Changes to a nanobody against a helix-turn-helix regulator

The target was a bacterial helix-turn-helix transcriptional regulator.

Target sequence: MRRRRTSRPRVRLNPQAVWEHLSRRDMTQNELARAAGISPGHISFLMNGKRSPSPGVRRRLRAALGVTDFDELFILESPRE

Starting nanobody, numbered sequentially along the chain: QLQLVETGGGLVKPGGSLRLSCVVSGFTLRGYLMAWVRQAPGKELEWVSDIFSKENYTYYADSVKGRFTISTDNAKNTLYLQMSSLKPEDTAVYYCARIDLGDDGEKVYWGQGTQVTVSS

Folding the sequences together gives this model.
Amino acid sequence: MRRRRTSRPRVRLNPQAVWEHLSRRDMTQNELARAAGISPGHISFLMNGKRSPSPGVRRRLRAALGVTDFDELFILESPRE
Amino acid sequence: QLQLVETGGGLVKPGGSLRLSCVVSGFTLRGYLMAWVRQAPGKELEWVSDIFSKENYTYYADSVKGRFTISTDNAKNTLYLQMSSLKPEDTAVYYCARIDLGDDGEKVYWGQGTQVTVSS
Repeated sequence: MRRRRTSRPRVRLNPQAVWEHLSRRDMTQNELARAAGISPGHISFLMNGKRSPSPGVRRRLRAALGVTDFDELFILESPRE
Repeated sequence: QLQLVETGGGLVKPGGSLRLSCVVSGFTLRGYLMAWVRQAPGKELEWVSDIFSKENYTYYADSVKGRFTISTDNAKNTLYLQMSSLKPEDTAVYYCARIDLGDDGEKVYWGQGTQVTVSS
């Protein structure tokens, strides 16, 4: 049985990494939201850590910023308690 | 069931004002990210303004900052967009929207829209 109690790791957007990529591309946060097909409120809550990015959103964010590696934009957080 | 109903659109001269209303039912407005989104003829949707009262969050597109104000009346379950200094480029259908943010991304629930026409 491959079951442990599934405590799915939370994925968080790394806002410092995003700001660095936005600055290098002369791109605003809301231009990123448009390129990733999400609303301005959505990107804001990802940047503030209030929401976790879905796999689809993660792929679109990587594509919009021209990055390939997960660790360039995202942090895996181990579940606690 | 869940409904969003926009009213308050109409024809107005440049420099004029309108207040759009969106009465929601089936949910408590305060608990959700709410938006005004517009579509001008032949153009893509533009996010005009978002509000999430519970999180003290607001957003305005650069094209409307200083001219439009988003607000809520939680007792009436109503979202407002106060528009002033209107310009012909503000002509569009304006939609009220609820935006659900979940693990599968973003789901948007739309109202039917209300027409705003700014013309001499």

Every structure and effect on binding here was predicted by computer, and none was measured.

The first mutant was L101H, with the starting nanobody as the reference. Leu101, in the binder's CDR3, lay against the target's His42, Phe45 and Arg51. Predicted binding was weaker, and leucine stayed. The mutant could not be placed reliably on the target, perhaps because a polar ring suits this patch less well than an aliphatic chain.

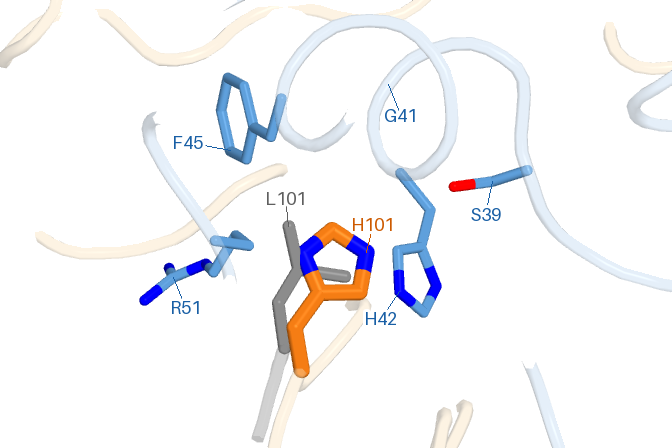
L101H near target His42, Phe45 and Arg51, with the old side chain gray, the new one orange and target residues blue. Each close-up shows one of several predicted models, with close polar atoms joined by dashes; a bond that most other predictions lack is treated as absent in the text.

In CDR2, F52H replaced a phenylalanine that rested on the target's Phe45. The calculation favored this mutant, and it became the reference. His52 kept the same contact, so the contacts do not explain the gain, though a smaller, more polar ring may fit the surroundings better.

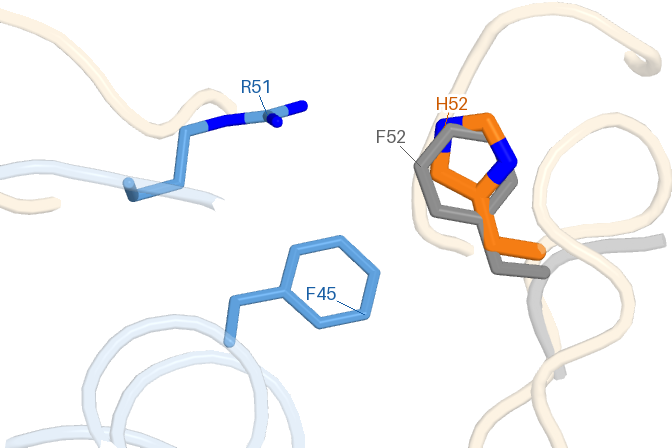
F52H beside target Phe45 and Arg51.

Y57E+Y59R changed two CDR2 tyrosines. Tyr57 hydrogen bonded to the backbone of the target's Gly41 and touched Gly41, Ser44 and Phe45, while Tyr59 covered its Asn30 and Pro40. Predicted binding was greatly reduced, and both tyrosines stayed. No dependable complex emerged. Flexible, charged chains probably replace broad rings poorly, but this mutant could not apportion the loss.

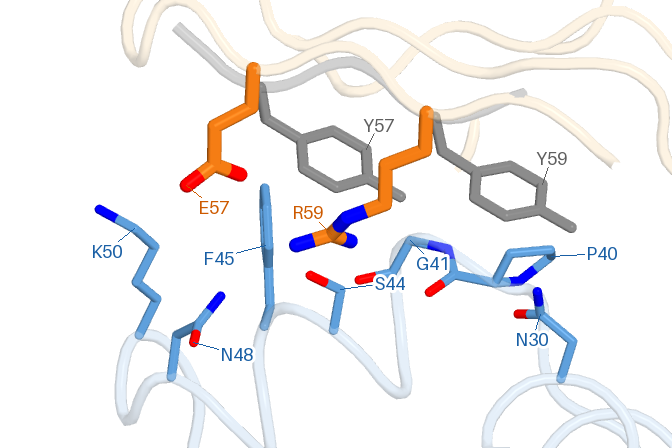
Y57E+Y59R laid onto the earlier design's pose, near target Asn30, Pro40, Gly41, Ser44 and Phe45.

Y59V altered only the tyrosine lying over the target's Asn30 and Pro40. This mutant was expected to be a much weaker binder and was dropped. Its position on the target was uncertain; valine is probably too short to cover the surface the ring reached.

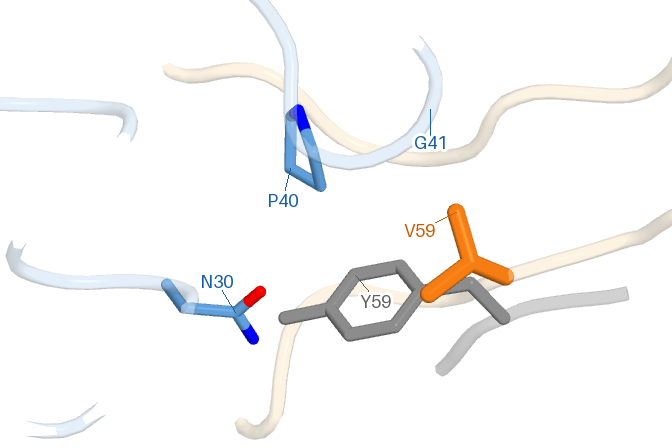
Y59V with target Asn30, Pro40 and Gly41.

K107I replaced a CDR3 lysine that had no lasting contact with the target. Predicted binding was reduced, so the reference stood. Isoleucine made no lasting contact either, although the backbones of binder Asp103 and Gly105 gained hydrogen bonds to the target's Ser54. The loop may have shifted, but these contacts do not account for the loss.

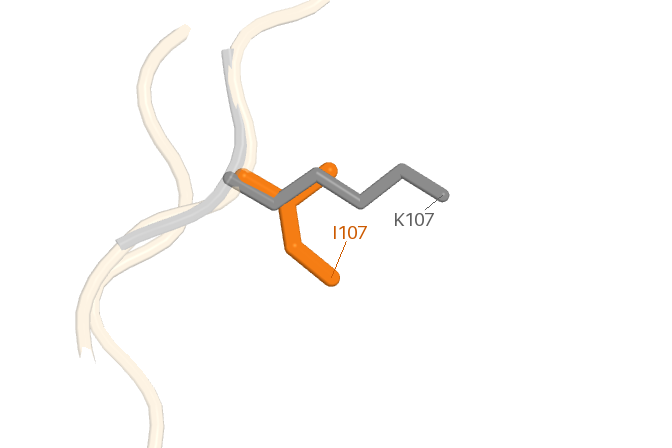
K107I, with no target residue near enough to draw.

In the same loop, G105Q added a side chain where glycine had only grazed the target's His42, Ser54 and Val57. The calculation disfavored it, and glycine remained. Gln105 found no consistent partner, while binder Asp103 and Asp104 gained hydrogen bonds to the target's Ser54, and Asp104 another to its Gly56 backbone. Glycine may permit a loop shape worth more than those bonds.

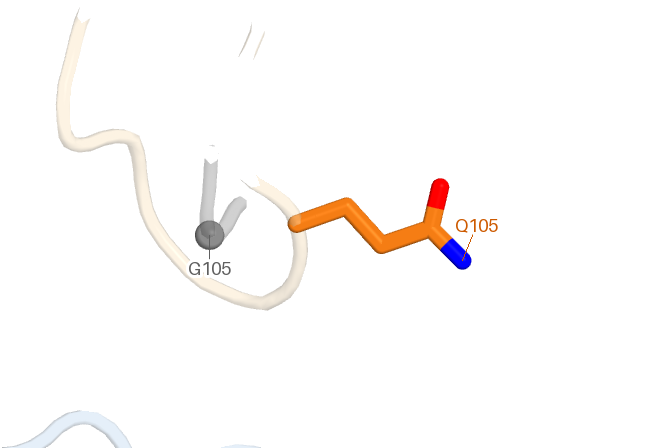
G105Q, with the old binder laid onto the new pose and no target residue close enough to show.

Back in CDR2, E55L replaced a glutamate that leaned on the target's Phe45 and formed a salt bridge with its Lys50. Predicted binding was far weaker, and the change was discarded. The mutant had no reliable binding mode. Leucine can pack against a ring but cannot pair with lysine, which suggests that the charge mattered.

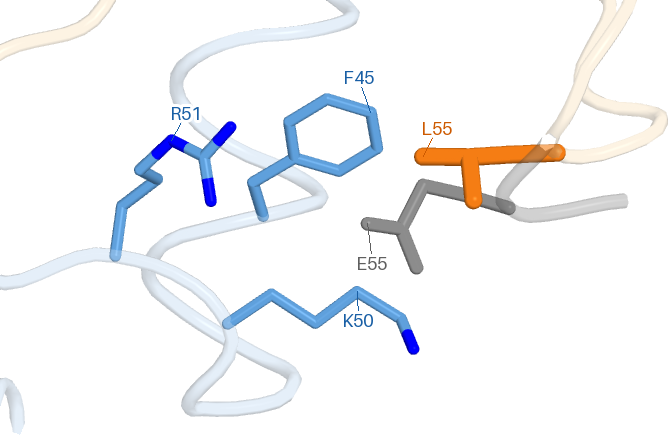
E55L near target Phe45, Lys50 and Arg51.

L101D put an acid in place of the CDR3 leucine that touched the target's His42, Phe45 and Arg51. The result was expected to be a weaker binder and was set aside. Asp101 hydrogen bonded to the target's His42 and Ser54 and touched Pro53 and Val57, but left Phe45 and Arg51. Binder Leu33, Trp47 and Asp50 gained contacts, whereas Glu106 lost its hold on the target's Ile38 and Ser39. The new interactions apparently did not repay those given up.

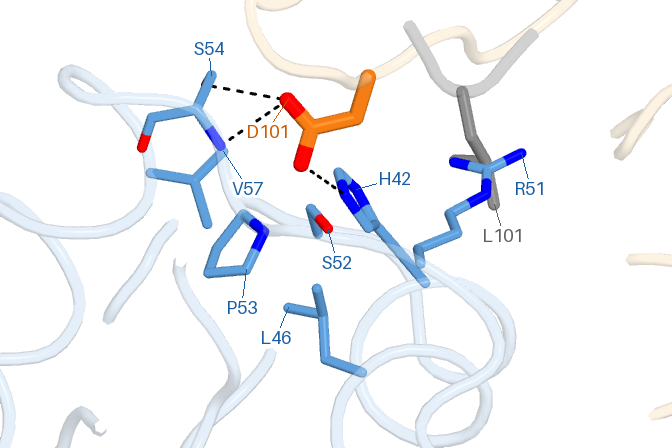
L101D among target His42, Arg51, Pro53, Ser54 and Val57.

E55A+L101N changed both the glutamate paired with the target's Lys50 and the leucine on its His42, Phe45 and Arg51. The calculation strongly disfavored the pair, and neither was kept. No trustworthy complex was found. Losing a salt bridge and nonpolar packing together is a plausible cause, though their shares are unknown.

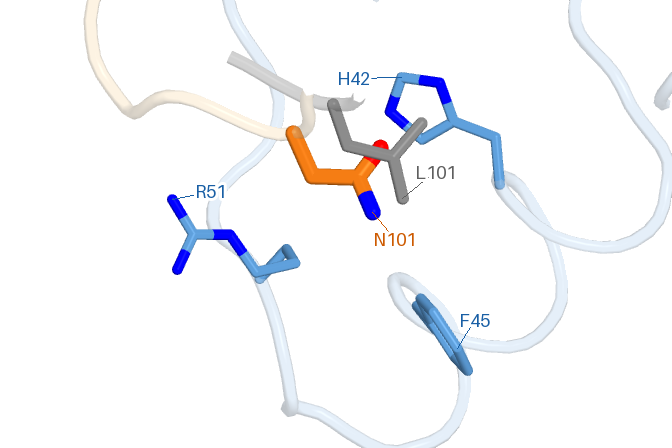
L101N beside target His42, Phe45 and Arg51.

R30S+L101I combined a change at CDR1 Arg30, which had no stable target contact, with another at that same leucine. Predicted binding was improved, and both joined His52 in the reference. Ser30 also lacked a stable contact, while Ile101 lay against the target's His42 and Arg51. Isoleucine preserves the nonpolar character that histidine, aspartate and asparagine gave up, but neither change can be credited alone.

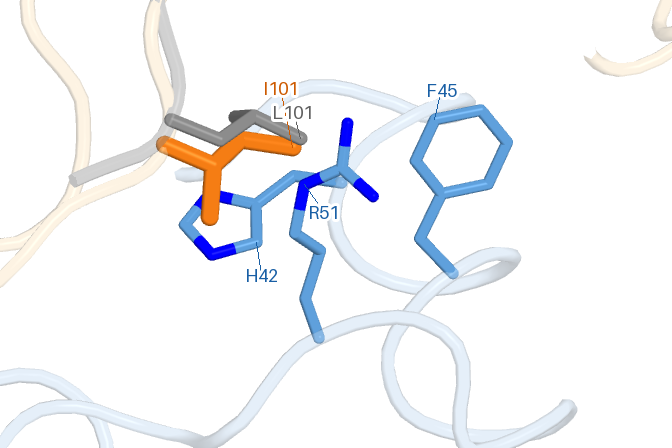
L101I beside target His42, Phe45 and Arg51.

Y59H exchanged one CDR2 ring for another. In this reference, Tyr59 touched the target's Asn30 and Pro40 and hydrogen bonded to Asn30. Predicted binding was essentially unchanged, so tyrosine stayed. His59 retained the hydrogen bond and the Pro40 contact, although binder Glu106 stopped packing against the target's His42. A polar ring seems able to do what valine could not.

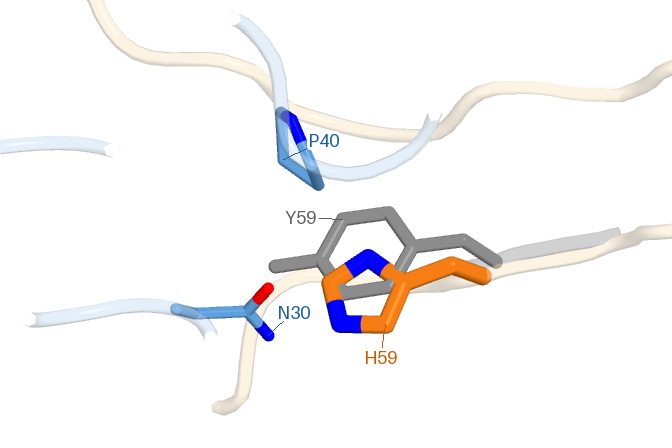
Y59H with target Asn30 and Pro40.

H52V replaced the CDR2 histidine resting on the target's Phe45. Predicted binding was sharply reduced, and histidine was retained. The mutant could not be positioned with confidence. Since phenylalanine and histidine both reached Phe45, this position probably needs a flat ring.

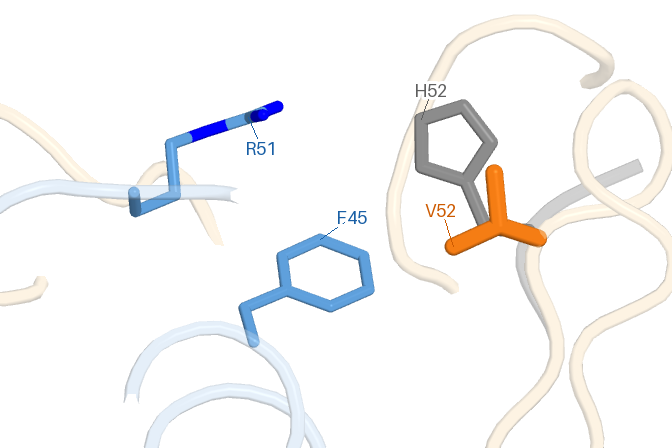
H52V near target Phe45 and Arg51.

D50E lengthened a CDR2 acid that hydrogen bonded to the backbone of the target's Gly41. This mutant was expected to be a stronger binder and became the reference. Glu50 kept that bond and also touched the target's Pro40. The extra methylene probably adds packing while leaving the acid within reach of the backbone.

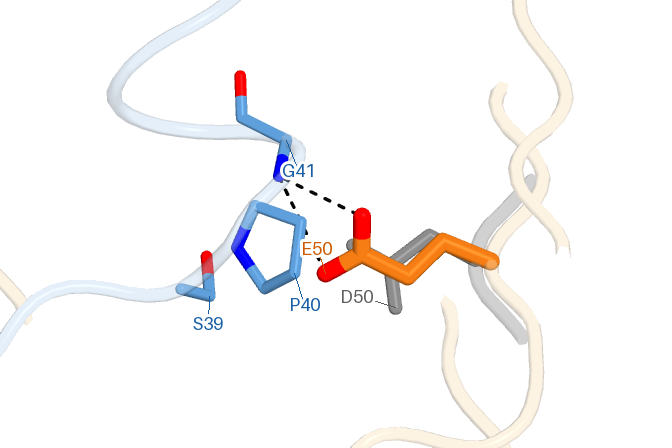
D50E with target Ser39, Pro40 and Gly41.

Y57I changed the CDR2 tyrosine that spanned the target's Gly41, Ser44 and Phe45 and bonded to the Gly41 backbone. It was heavily disfavored by the calculation and was not kept. Ile57 touched only Phe45, and binder Glu55 lost a salt bridge to the target's Arg51. Nonpolar bulk alone apparently cannot replace tyrosine's ring and hydroxyl.

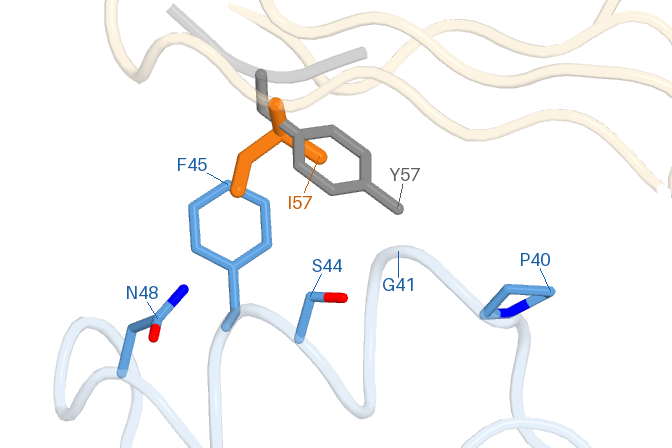
Y57I near target Gly41, Ser44 and Phe45.

E50T replaced the glutamate that met the target's Pro40 and Gly41 backbone. Predicted binding was much weaker, so glutamate remained. No convincing arrangement of the complex was obtained. Threonine is short, branched and neutral, and probably cannot make the backbone bond that both acids made.

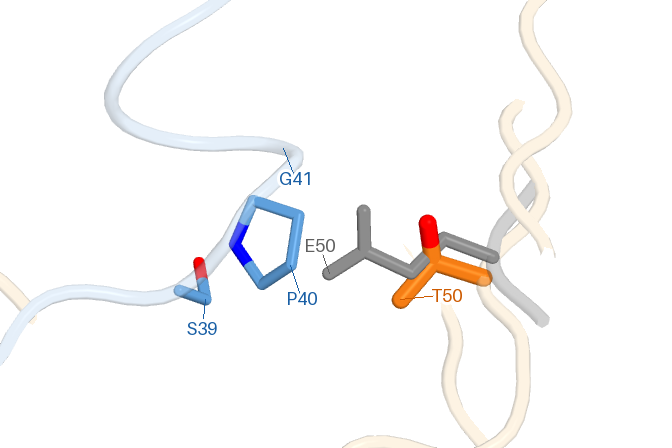
E50T with target Ser39, Pro40 and Gly41.

In CDR3, E106Q neutralized a glutamate that touched the target's Ile38, Ser39 and His42, hydrogen bonding to His42 and to both the side chain and backbone of Ser39. Predicted binding was stronger, and the change was kept. Gln106 retained the Ile38 contact and the bonds to His42 and the Ser39 backbone, while the binder's framework Glu44 gained a salt bridge with the target's Arg34. The charge at 106 seems dispensable, and the gain may come partly from that new bridge.

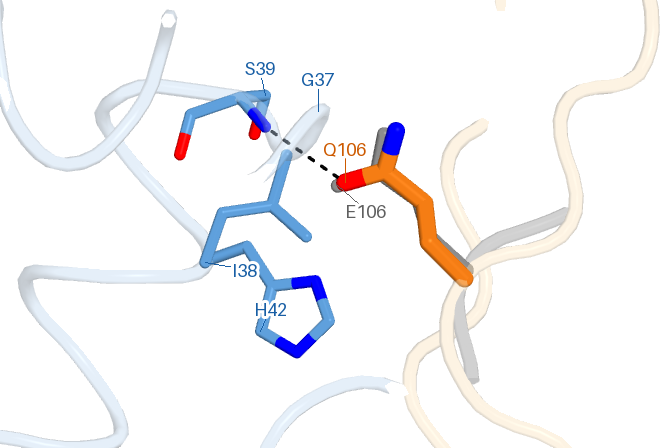
E106Q among target Gly37, Ile38, Ser39 and His42.

That mutant, carrying R30S+D50E+F52H+L101I+E106Q, was the best overall. Its interface was modelled with confidence, and its predicted binding was far stronger than that of the starting nanobody.

Final sequence: QLQLVETGGGLVKPGGSLRLSCVVSGFTLSGYLMAWVRQAPGKELEWVSEIHSKENYTYYADSVKGRFTISTDNAKNTLYLQMSSLKPEDTAVYYCARIDIGDDGQKVYWGQGTQVTVSS

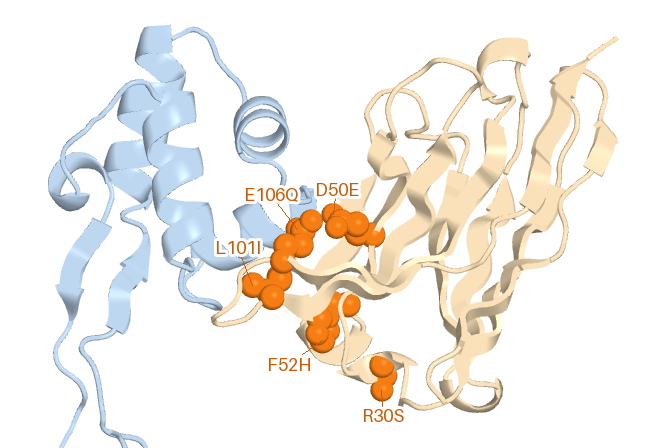
The final complex, with the target pale blue, the binder pale orange and side chains that differ from the start as orange spheres.

The predictions favored a binder that covered the target from Ile38 to Phe45, largely through CDR2. They preferred an acid at binder position 50, best glutamate, for the target's Gly41 backbone, and a ring at 52, best histidine, against its Phe45. They also favored Glu55 facing the target's Lys50 and Arg51, Tyr57 for packing and a backbone hydrogen bond, and tyrosine or histidine at 59 over its Pro40. In CDR3, they favored an aliphatic residue at 101 and a neutral amide at 106. Binder Leu33, Glu44 and Trp47 also met the target but were never varied.

By the same calculations, the changes to avoid were replacing the CDR2 rings with branched aliphatic chains, removing the acids at 50 or 55, making 101 polar, and putting glutamine at 105 or isoleucine at 107, even when new hydrogen bonds appeared in exchange.